Biochemist: The target is a DUF4806 domain-containing protein from Schistosoma, possibly just one domain of it, and the binder is a 70-residue minibinder.

Target sequence: MKLVLSKFTDRQDPRQFDCGLSSQQFPLSSEEELGTLDACLEHKDVRDRFMAMLTRLMDDDPKTSMRYILSYIMKPEVAINFTLLGTSSKRAIQKCRFYSCARSALTNRFLSSSINEKDLAKLYDMATQSYFHDMRDKVQKRHRRNKEHEQSFVIKDITNSQELFDFP

Starting binder: QSEDEEEIRDEILEYLYDLIFFAIEAYIENGNSEELREIVEILMEILEEFMEKYGYDDEDEMEFFLWLIQ

Predicted complex (target, then binder):
Amino acid sequence: MKLVLSKFTDRQDPRQFDCGLSSQQFPLSSEEELGTLDACLEHKDVRDRFMAMLTRLMDDDPKTSMRYILSYIMKPEVAINFTLLGTSSKRAIQKCRFYSCARSALTNRFLSSSINEKDLAKLYDMATQSYFHDMRDKVQKRHRRNKEHEQSFVIKDITNSQELFDFP
Amino acid sequence: QSEDEEEIRDEILEYLYDLIFFAIEAYIENGNSEELREIVEILMEILEEFMEKYGYDDEDEMEFFLWLIQ
Repeated sequence: MKLVLSKFTDRQDPRQFDCGLSSQQFPLSSEEELGTLDACLEHKDVRDRFMAMLTRLMDDDPKTSMRYILSYIMKPEVAINFTLLGTSSKRAIQKCRFYSCARSALTNRFLSSSINEKDLAKLYDMATQSYFHDMRDKVQKRHRRNKEHEQSFVIKDITNSQELFDFP
Repeated sequence: QSEDEEEIRDEILEYLYDLIFFAIEAYIENGNSEELREIVEILMEILEEFMEKYGYDDEDEMEFFLWLIQ
């Protein structure tokens, strides 16, 4: 049974990141996968498909749309390796092809007579930096919560109505 | 040891980036308040001094932040 089902899924071999941009590959769980995506995006037909995929994620607001896009592309654990501008140990997302694609797709959607490309770029970059801040905070809260669970018995059934996330 | 110092520097740099972005967002949301612009500029001076002290090239960052508050 399992072997037969395995045969049916062999045409979707996940071991090789394929530039077909299968939704099953997202969100990406490693920087290595991001590097592969960026290499695929050297090809215009892949970029066009990627931008079309991202367009389907958009909301009516540019900042919200960028946050949805970033959440789709990468898991929080990957996102914490980035900042907008970069540091010694963290990568600058501004230098990544997938980010350029995201900005282009957003501009295609939101450019109008009331807001120009430069103003849109400001909105995207501000949303992106805020997103990375939030992801660092989210991952840190998860690690803190996990550590507390490991250090104490998990008498947790009453904790479903648990505290708001604005607690440390 | 120098790796610990670099990690601390990177954390400080990230924090300064976050502060400047939050201040810029507040500046814009409050009608380009002159008081908030002054706060942004002070934070940018702090970042500039930090980057120069540790040998970072700060020209692109300063230009970028100035672009954001125009």

Where do they meet?

Structural biologist: The site comprises a target loop, F82 to K90, and a helical surface including K63, K122, D125, M126, Q129, H133 and R136. The binder lays its first and third helices across it. All structures and changes in binding here are computed, not measured.

Biochemist: The first step changes the binder's L to S at position 13, E to I at position 61 and W to Y at position 67. Is binding stronger or weaker?

Structural biologist: Much weaker, by prediction. Binder L13 and E61 originally rest on target T87 and L85, respectively, and binder W67 on target K118, A121 and K122. The variant cannot be placed reliably, and no single mutation can be blamed. The starting sequence remains the working design.

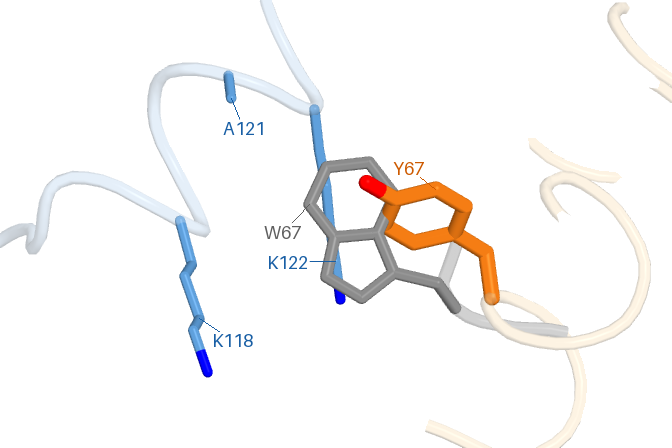
W to Y at position 67, overlaid on the earlier pose, with the old side chain gray, the new one orange and target K118, A121 and K122 blue. Dashes in these pictures mark polar contacts in a single prediction; a bond that most other predictions lack is treated as absent in the text.

Biochemist: Consider E to D at position 14, I to L at position 24 and W to D at position 67. Do they raise, lower or preserve binding?

Structural biologist: They preserve predicted binding, in a different pose, and are not kept. Binder E14 forms a salt bridge with target K90, whereas D14 hydrogen-bonds to target H133, near the like-charged D137. Position 24 now only grazes target M126, and position 67 loses its steady contacts.

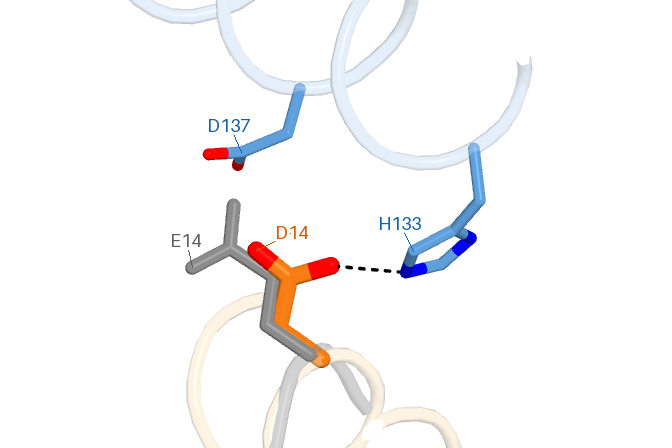
E to D at position 14 by target H133 and D137, with the old binder overlaid on the new pose.

Biochemist: How is the favourability of binding affected by E to Y at position 25, Y to L at position 56 and E to K at position 61?

Structural biologist: It is predicted to fall, with no dependable pose. Binder Y56 only skims target S88 and E61 lies on target L85, but E25 has a salt bridge to target K63. Losing that charge pair may contribute.

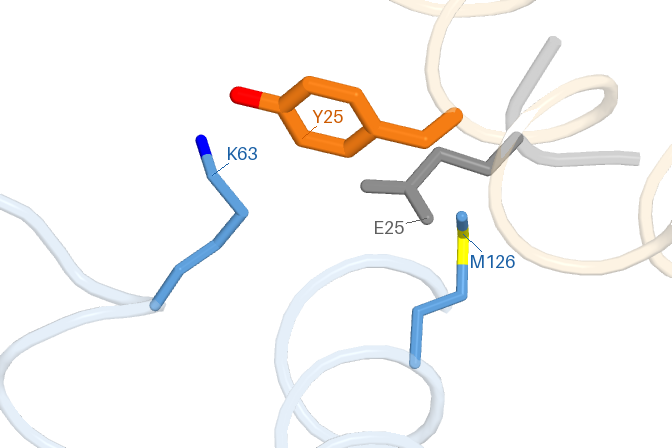
E to Y at position 25, with target K63 and M126.

Biochemist: Is the variant with F to Y at position 21 worse than the working design?

Structural biologist: Yes, it is predicted to be worse. Binder F21 nestles against target L84, M126 and Q129. The new pose is uncertain, but this partly greasy patch may poorly accommodate an added hydroxyl.

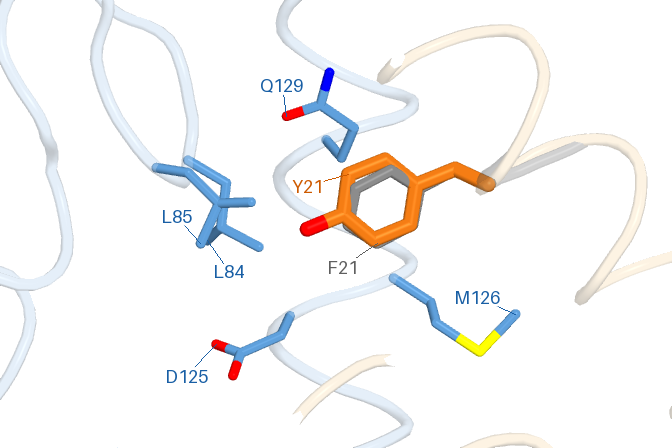
F to Y at position 21, overlaid on the earlier pose by target L84, M126 and Q129.

Biochemist: Would E to F at position 61 make a stronger or weaker binder?

Structural biologist: Neither, by prediction, so E61 stays. Both side chains lean on target L85 from the third helix, suggesting this contact does not need a charge.

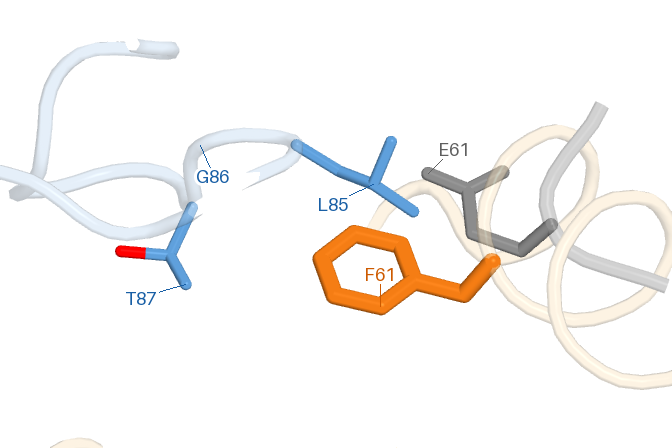
E to F at position 61, with target L85, G86 and T87.

Biochemist: Take D to A at position 18, Y to Q at position 56 and E to H at position 61. What happens to binding?

Structural biologist: It drops sharply in the prediction, leaving the pose unresolved. Binder D18 hydrogen-bonds to target Q129 and H133 and pairs with R136. Alanine's side chain can do none of that, though the other mutations may also matter.

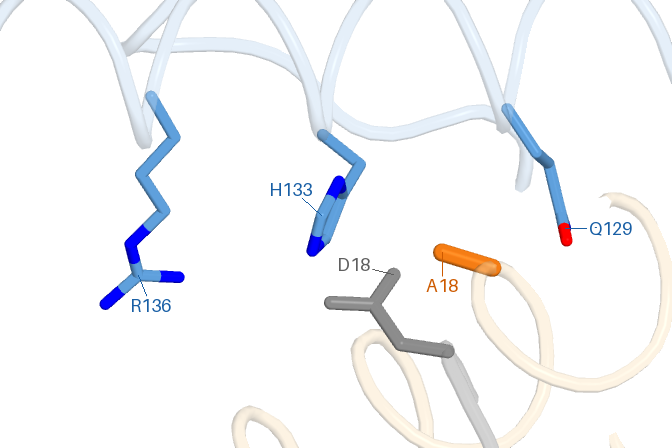
D to A at position 18, with target Q129, H133 and R136.

Biochemist: Does F to H at position 21 make binding more or less favourable?

Structural biologist: Less favourable, as modelled, with no trustworthy placement. Histidine, like tyrosine, is more polar than phenylalanine, so I infer that target L84 and M126 prefer a nonpolar ring here.

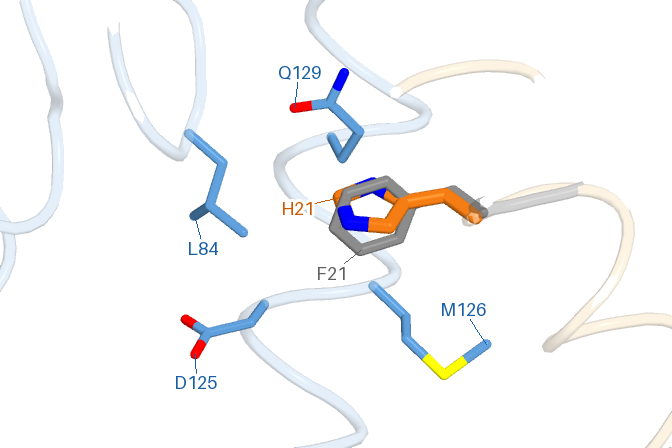
F to H at position 21, overlaid on the earlier pose by target L84, M126 and Q129.

Biochemist: Is binding worse with E to N at position 6?

Structural biologist: No, it is predicted to be equivalent, and E6 stays. This first-helix residue only brushes target S88, so asparagine has little to lose. Elsewhere, binder Y17 gains a hydrogen bond to the target's G86 backbone.

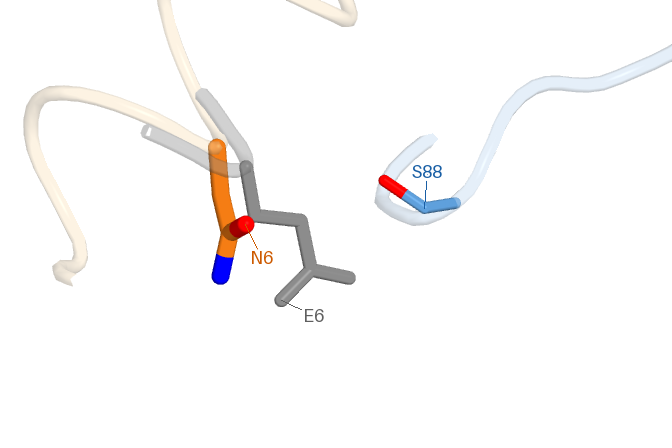
E to N at position 6, with target S88.

Biochemist: With I to F at position 28, would you call the binder stronger or weaker?

Structural biologist: Stronger, as predicted, and F28 enters the working design. Binder I28 sits against target M126, while the ring just reaches target K122. Binder Y17 gains a hydrogen bond to the target's G86 backbone, and the binder's L68 backbone gains one to target K122. The Y17 bond also appears in the previous step without benefit, so the contacts leave the gain partly unexplained.

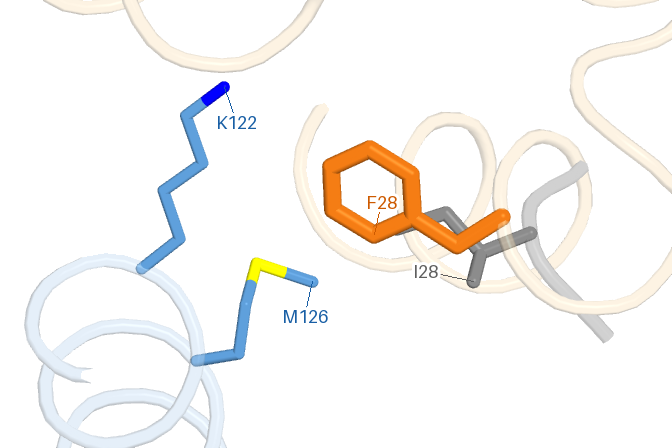
I to F at position 28, with target K122 and M126.

Biochemist: Consider E to F at position 25. Does it raise, lower or preserve binding?

Structural biologist: It greatly lowers predicted binding, and no convincing pose emerges. An uncharged ring cannot replace the salt bridge to target K63, which probably explains the loss.

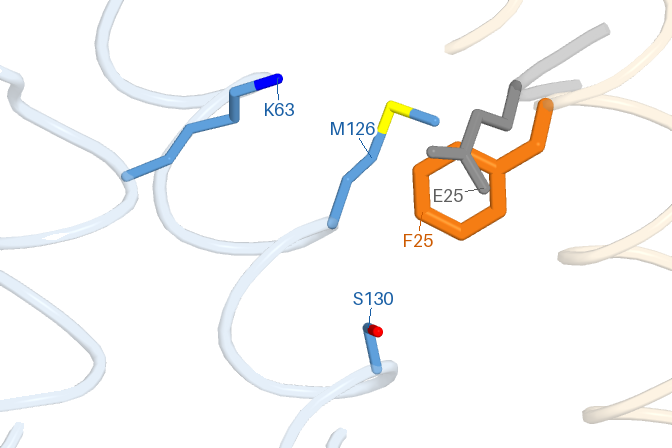
E to F at position 25, with target K63, M126 and S130.

Biochemist: How does F to Y at position 64 affect the favourability of binding?

Structural biologist: It rises greatly in the prediction, and Y64 is carried forward. This third-helix ring still lies against target L84, L85 and D125, and now hydrogen-bonds to D125. Giving the hydroxyl an acceptor seems to outweigh contacts lost elsewhere, including binder I24 with target M126 and binder W67 with target K118.

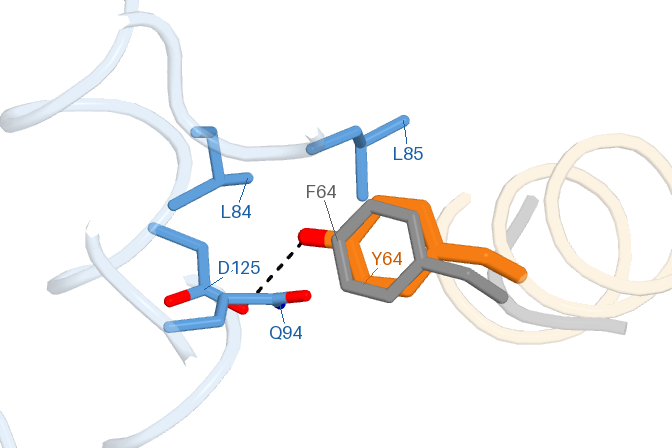
F to Y at position 64, with target L84, L85, Q94 and D125.

Biochemist: Does E to K at position 25 give a worse binder than the working design?

Structural biologist: Yes, far worse by prediction. Lysine still touches target M126, but the salt bridge to target K63 is gone. Together with the aromatic replacements, that suggests the negative charge is what counts.

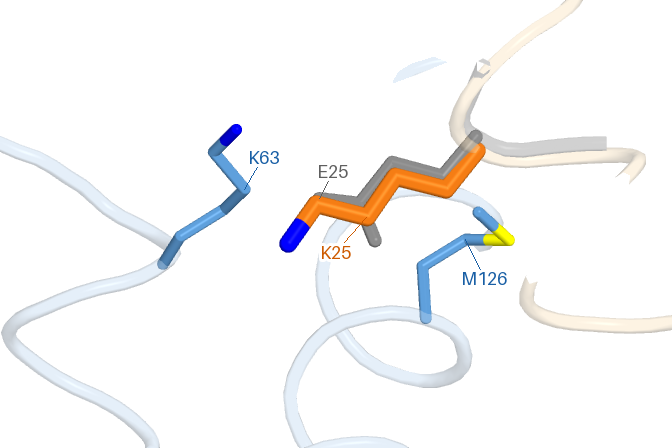
E to K at position 25, with target K63 and M126.

Biochemist: Would D to N at position 10, F to N at position 22 and L to Y at position 68 strengthen or weaken binding?

Structural biologist: They are expected to weaken it severely, and the pose is in doubt. Beforehand, binder D10 hydrogen-bonds along target T87, S88 and S89, binder L68 meets target K122 and M126, and F22 has no steady partner. Their effects cannot be separated.

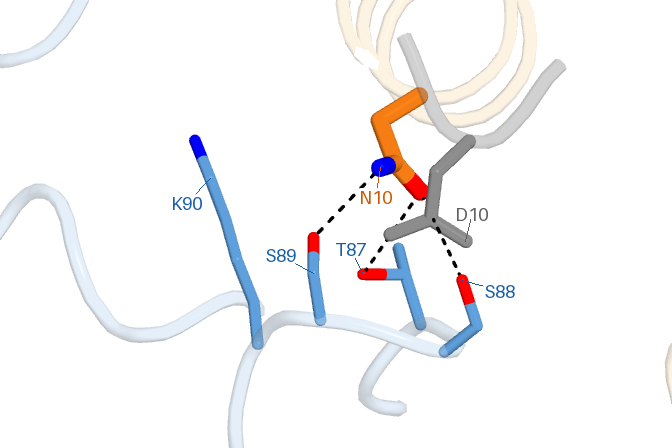
D to N at position 10, with target T87 to K90.

Biochemist: Take D to T at position 10 alone. What does that do to binding?

Structural biologist: It lowers modelled binding steeply. Of aspartate's hydrogen bonds to the target loop, threonine retains only a link to S89, losing those to T87 and the backbone. A carboxylate can accept bonds from several directions, which a lone hydroxyl probably cannot match.

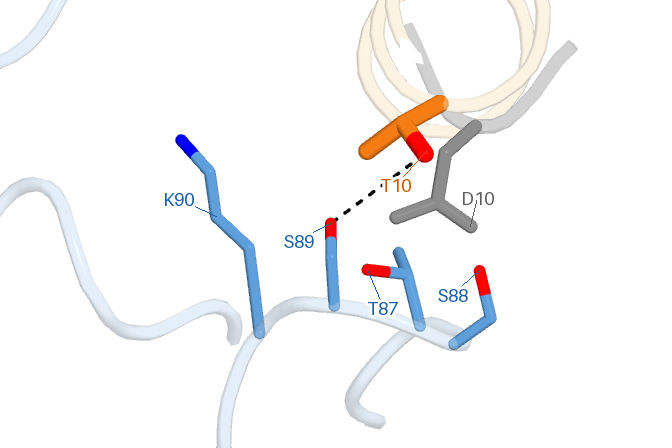
D to T at position 10, with target T87 to K90.

Biochemist: How does favourability respond to Y to E at position 15?

Structural biologist: It is essentially unaffected in the prediction, so Y15 stays. Neither side chain steadily touches the target from this spot on the first helix.

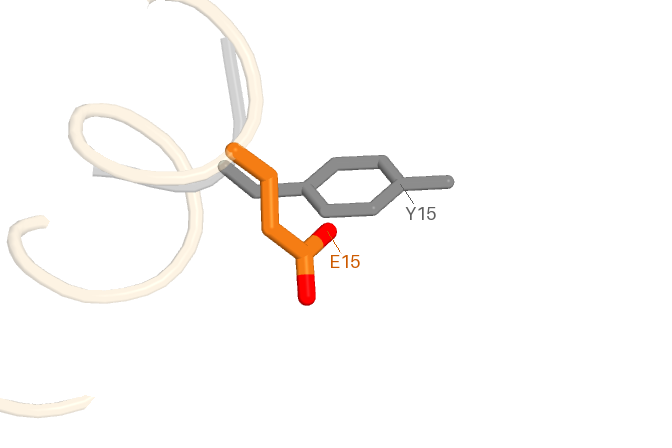
Y to E at position 15, with no target residue close enough to draw.

Biochemist: Is binding worse with L to F at position 13, F to A at position 21 and F to W at position 28?

Structural biologist: Yes, it is computed to be far worse, with no settled pose. In the working design, L13 meets target T87, and both rings meet target M126. Removing the F21 ring plausibly leaves a gap, though the larger residues at 13 and 28 could also interfere.

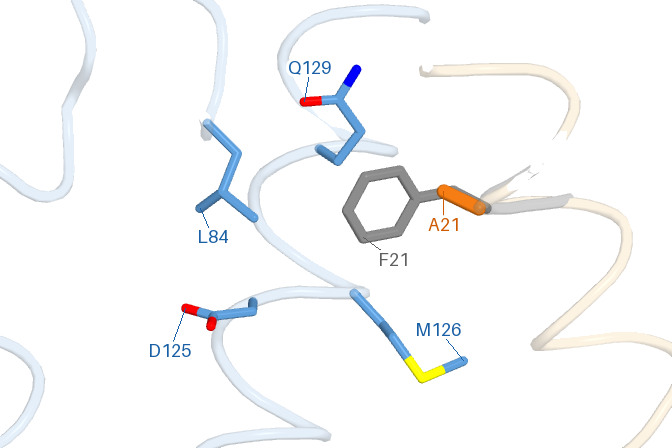
F to A at position 21, overlaid on the earlier pose by target L84, M126 and Q129.

Biochemist: Would Q to S at position 70 give stronger or weaker binding?

Structural biologist: Neither; the prediction is comparable, and Q70 stays. This terminal glutamine grazes target K122. Serine hydrogen-bonds to target K118 and, through its backbone, K122, while binder L68 loses contact with target M126. Extra bonds at a chain end may be worth little.

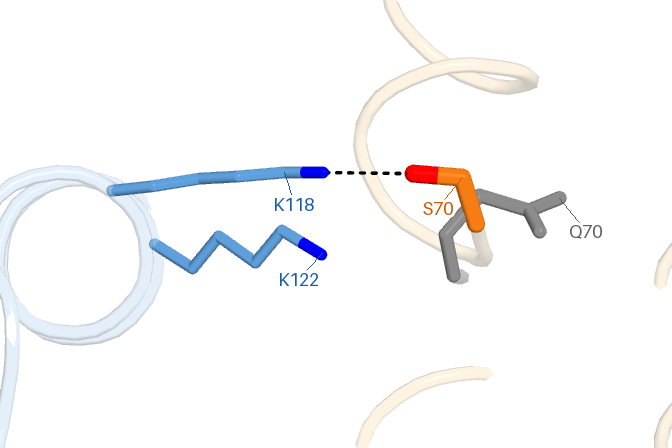
Q to S at position 70, with target K118 and K122.

Biochemist: Consider Y to W at position 64. Is binding raised, lowered or preserved?

Structural biologist: Greatly lowered, in the prediction, with no reliable placement. Tryptophan lacks the hydroxyl that reaches target D125, and may be too bulky beside target L84 and L85, where both smaller rings fit.

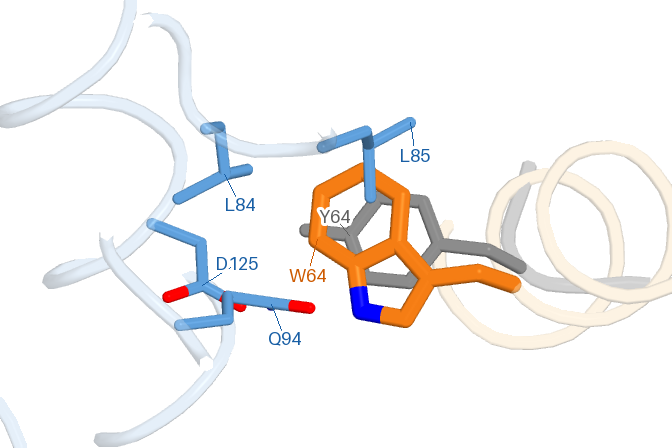
Y to W at position 64, with target L84, L85, Q94 and D125.

Biochemist: How is favourability affected by I to A at position 24, F to Y at position 28 and Q to E at position 70?

Structural biologist: It is predicted to rise, and all are kept. Binder Y28 still rests on target M126 and adds a hydrogen bond to target K122, as does the binder's E70 backbone. Binder A24 skims M126, where I24 has no steady contact, and binder L68 loses M126. The bonds to K122 may help, but no mutation can take sole credit.

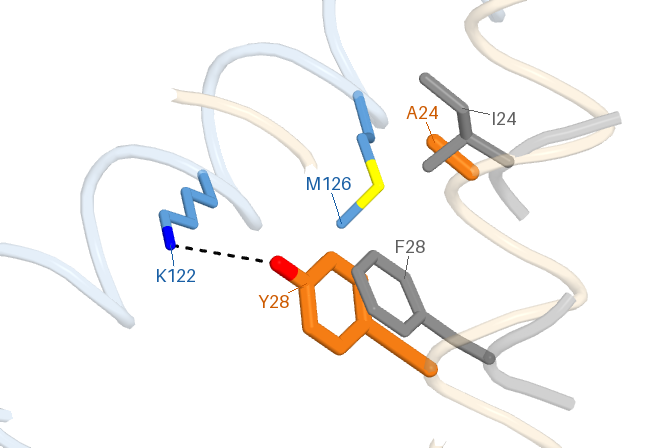
F to Y at position 28 and I to A at position 24, with target K122 and M126.

Biochemist: Which design is best overall?

Structural biologist: That one, carrying A24, Y28, Y64 and E70. It is predicted to bind far better than the start, with a confidently modelled interface.

Final sequence: QSEDEEEIRDEILEYLYDLIFFAAEAYYENGNSEELREIVEILMEILEEFMEKYGYDDEDEMEYFLWLIE

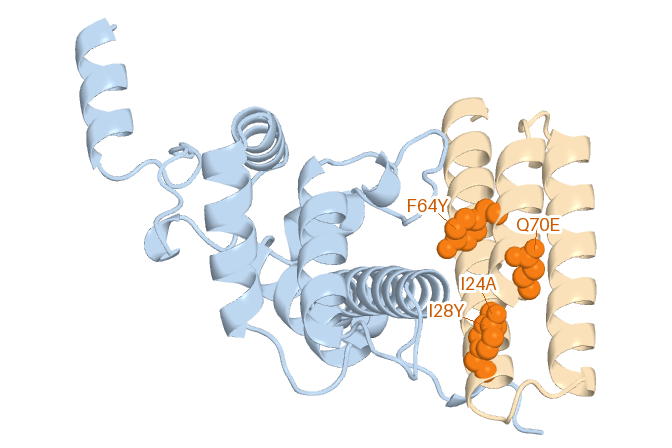
The final complex, with the target pale blue, the binder pale orange and side chains that differ from the start as orange spheres.

Biochemist: What does this target want from a binder?

Structural biologist: The predictions favour a first helix with aspartate at 10 for the target's T87 to S89 loop, glutamate at 25 for K63, and phenylalanine at 21 for L84 and M126. Binder E14 and D18 add salt bridges around target K90 and R136, though neither is changed alone. Position 28 favours an aromatic ring near target K122 and M126, and position 64, on the third helix, favours tyrosine reaching target D125.

They disfavour removing the acids at 10 or 25, polar rings at 21 and tryptophan at 64. The single mutations at 6, 15, 61 and 70 make little predicted difference. A ring hydroxyl appears most useful where it finds a partner and leaves the ring's packing intact.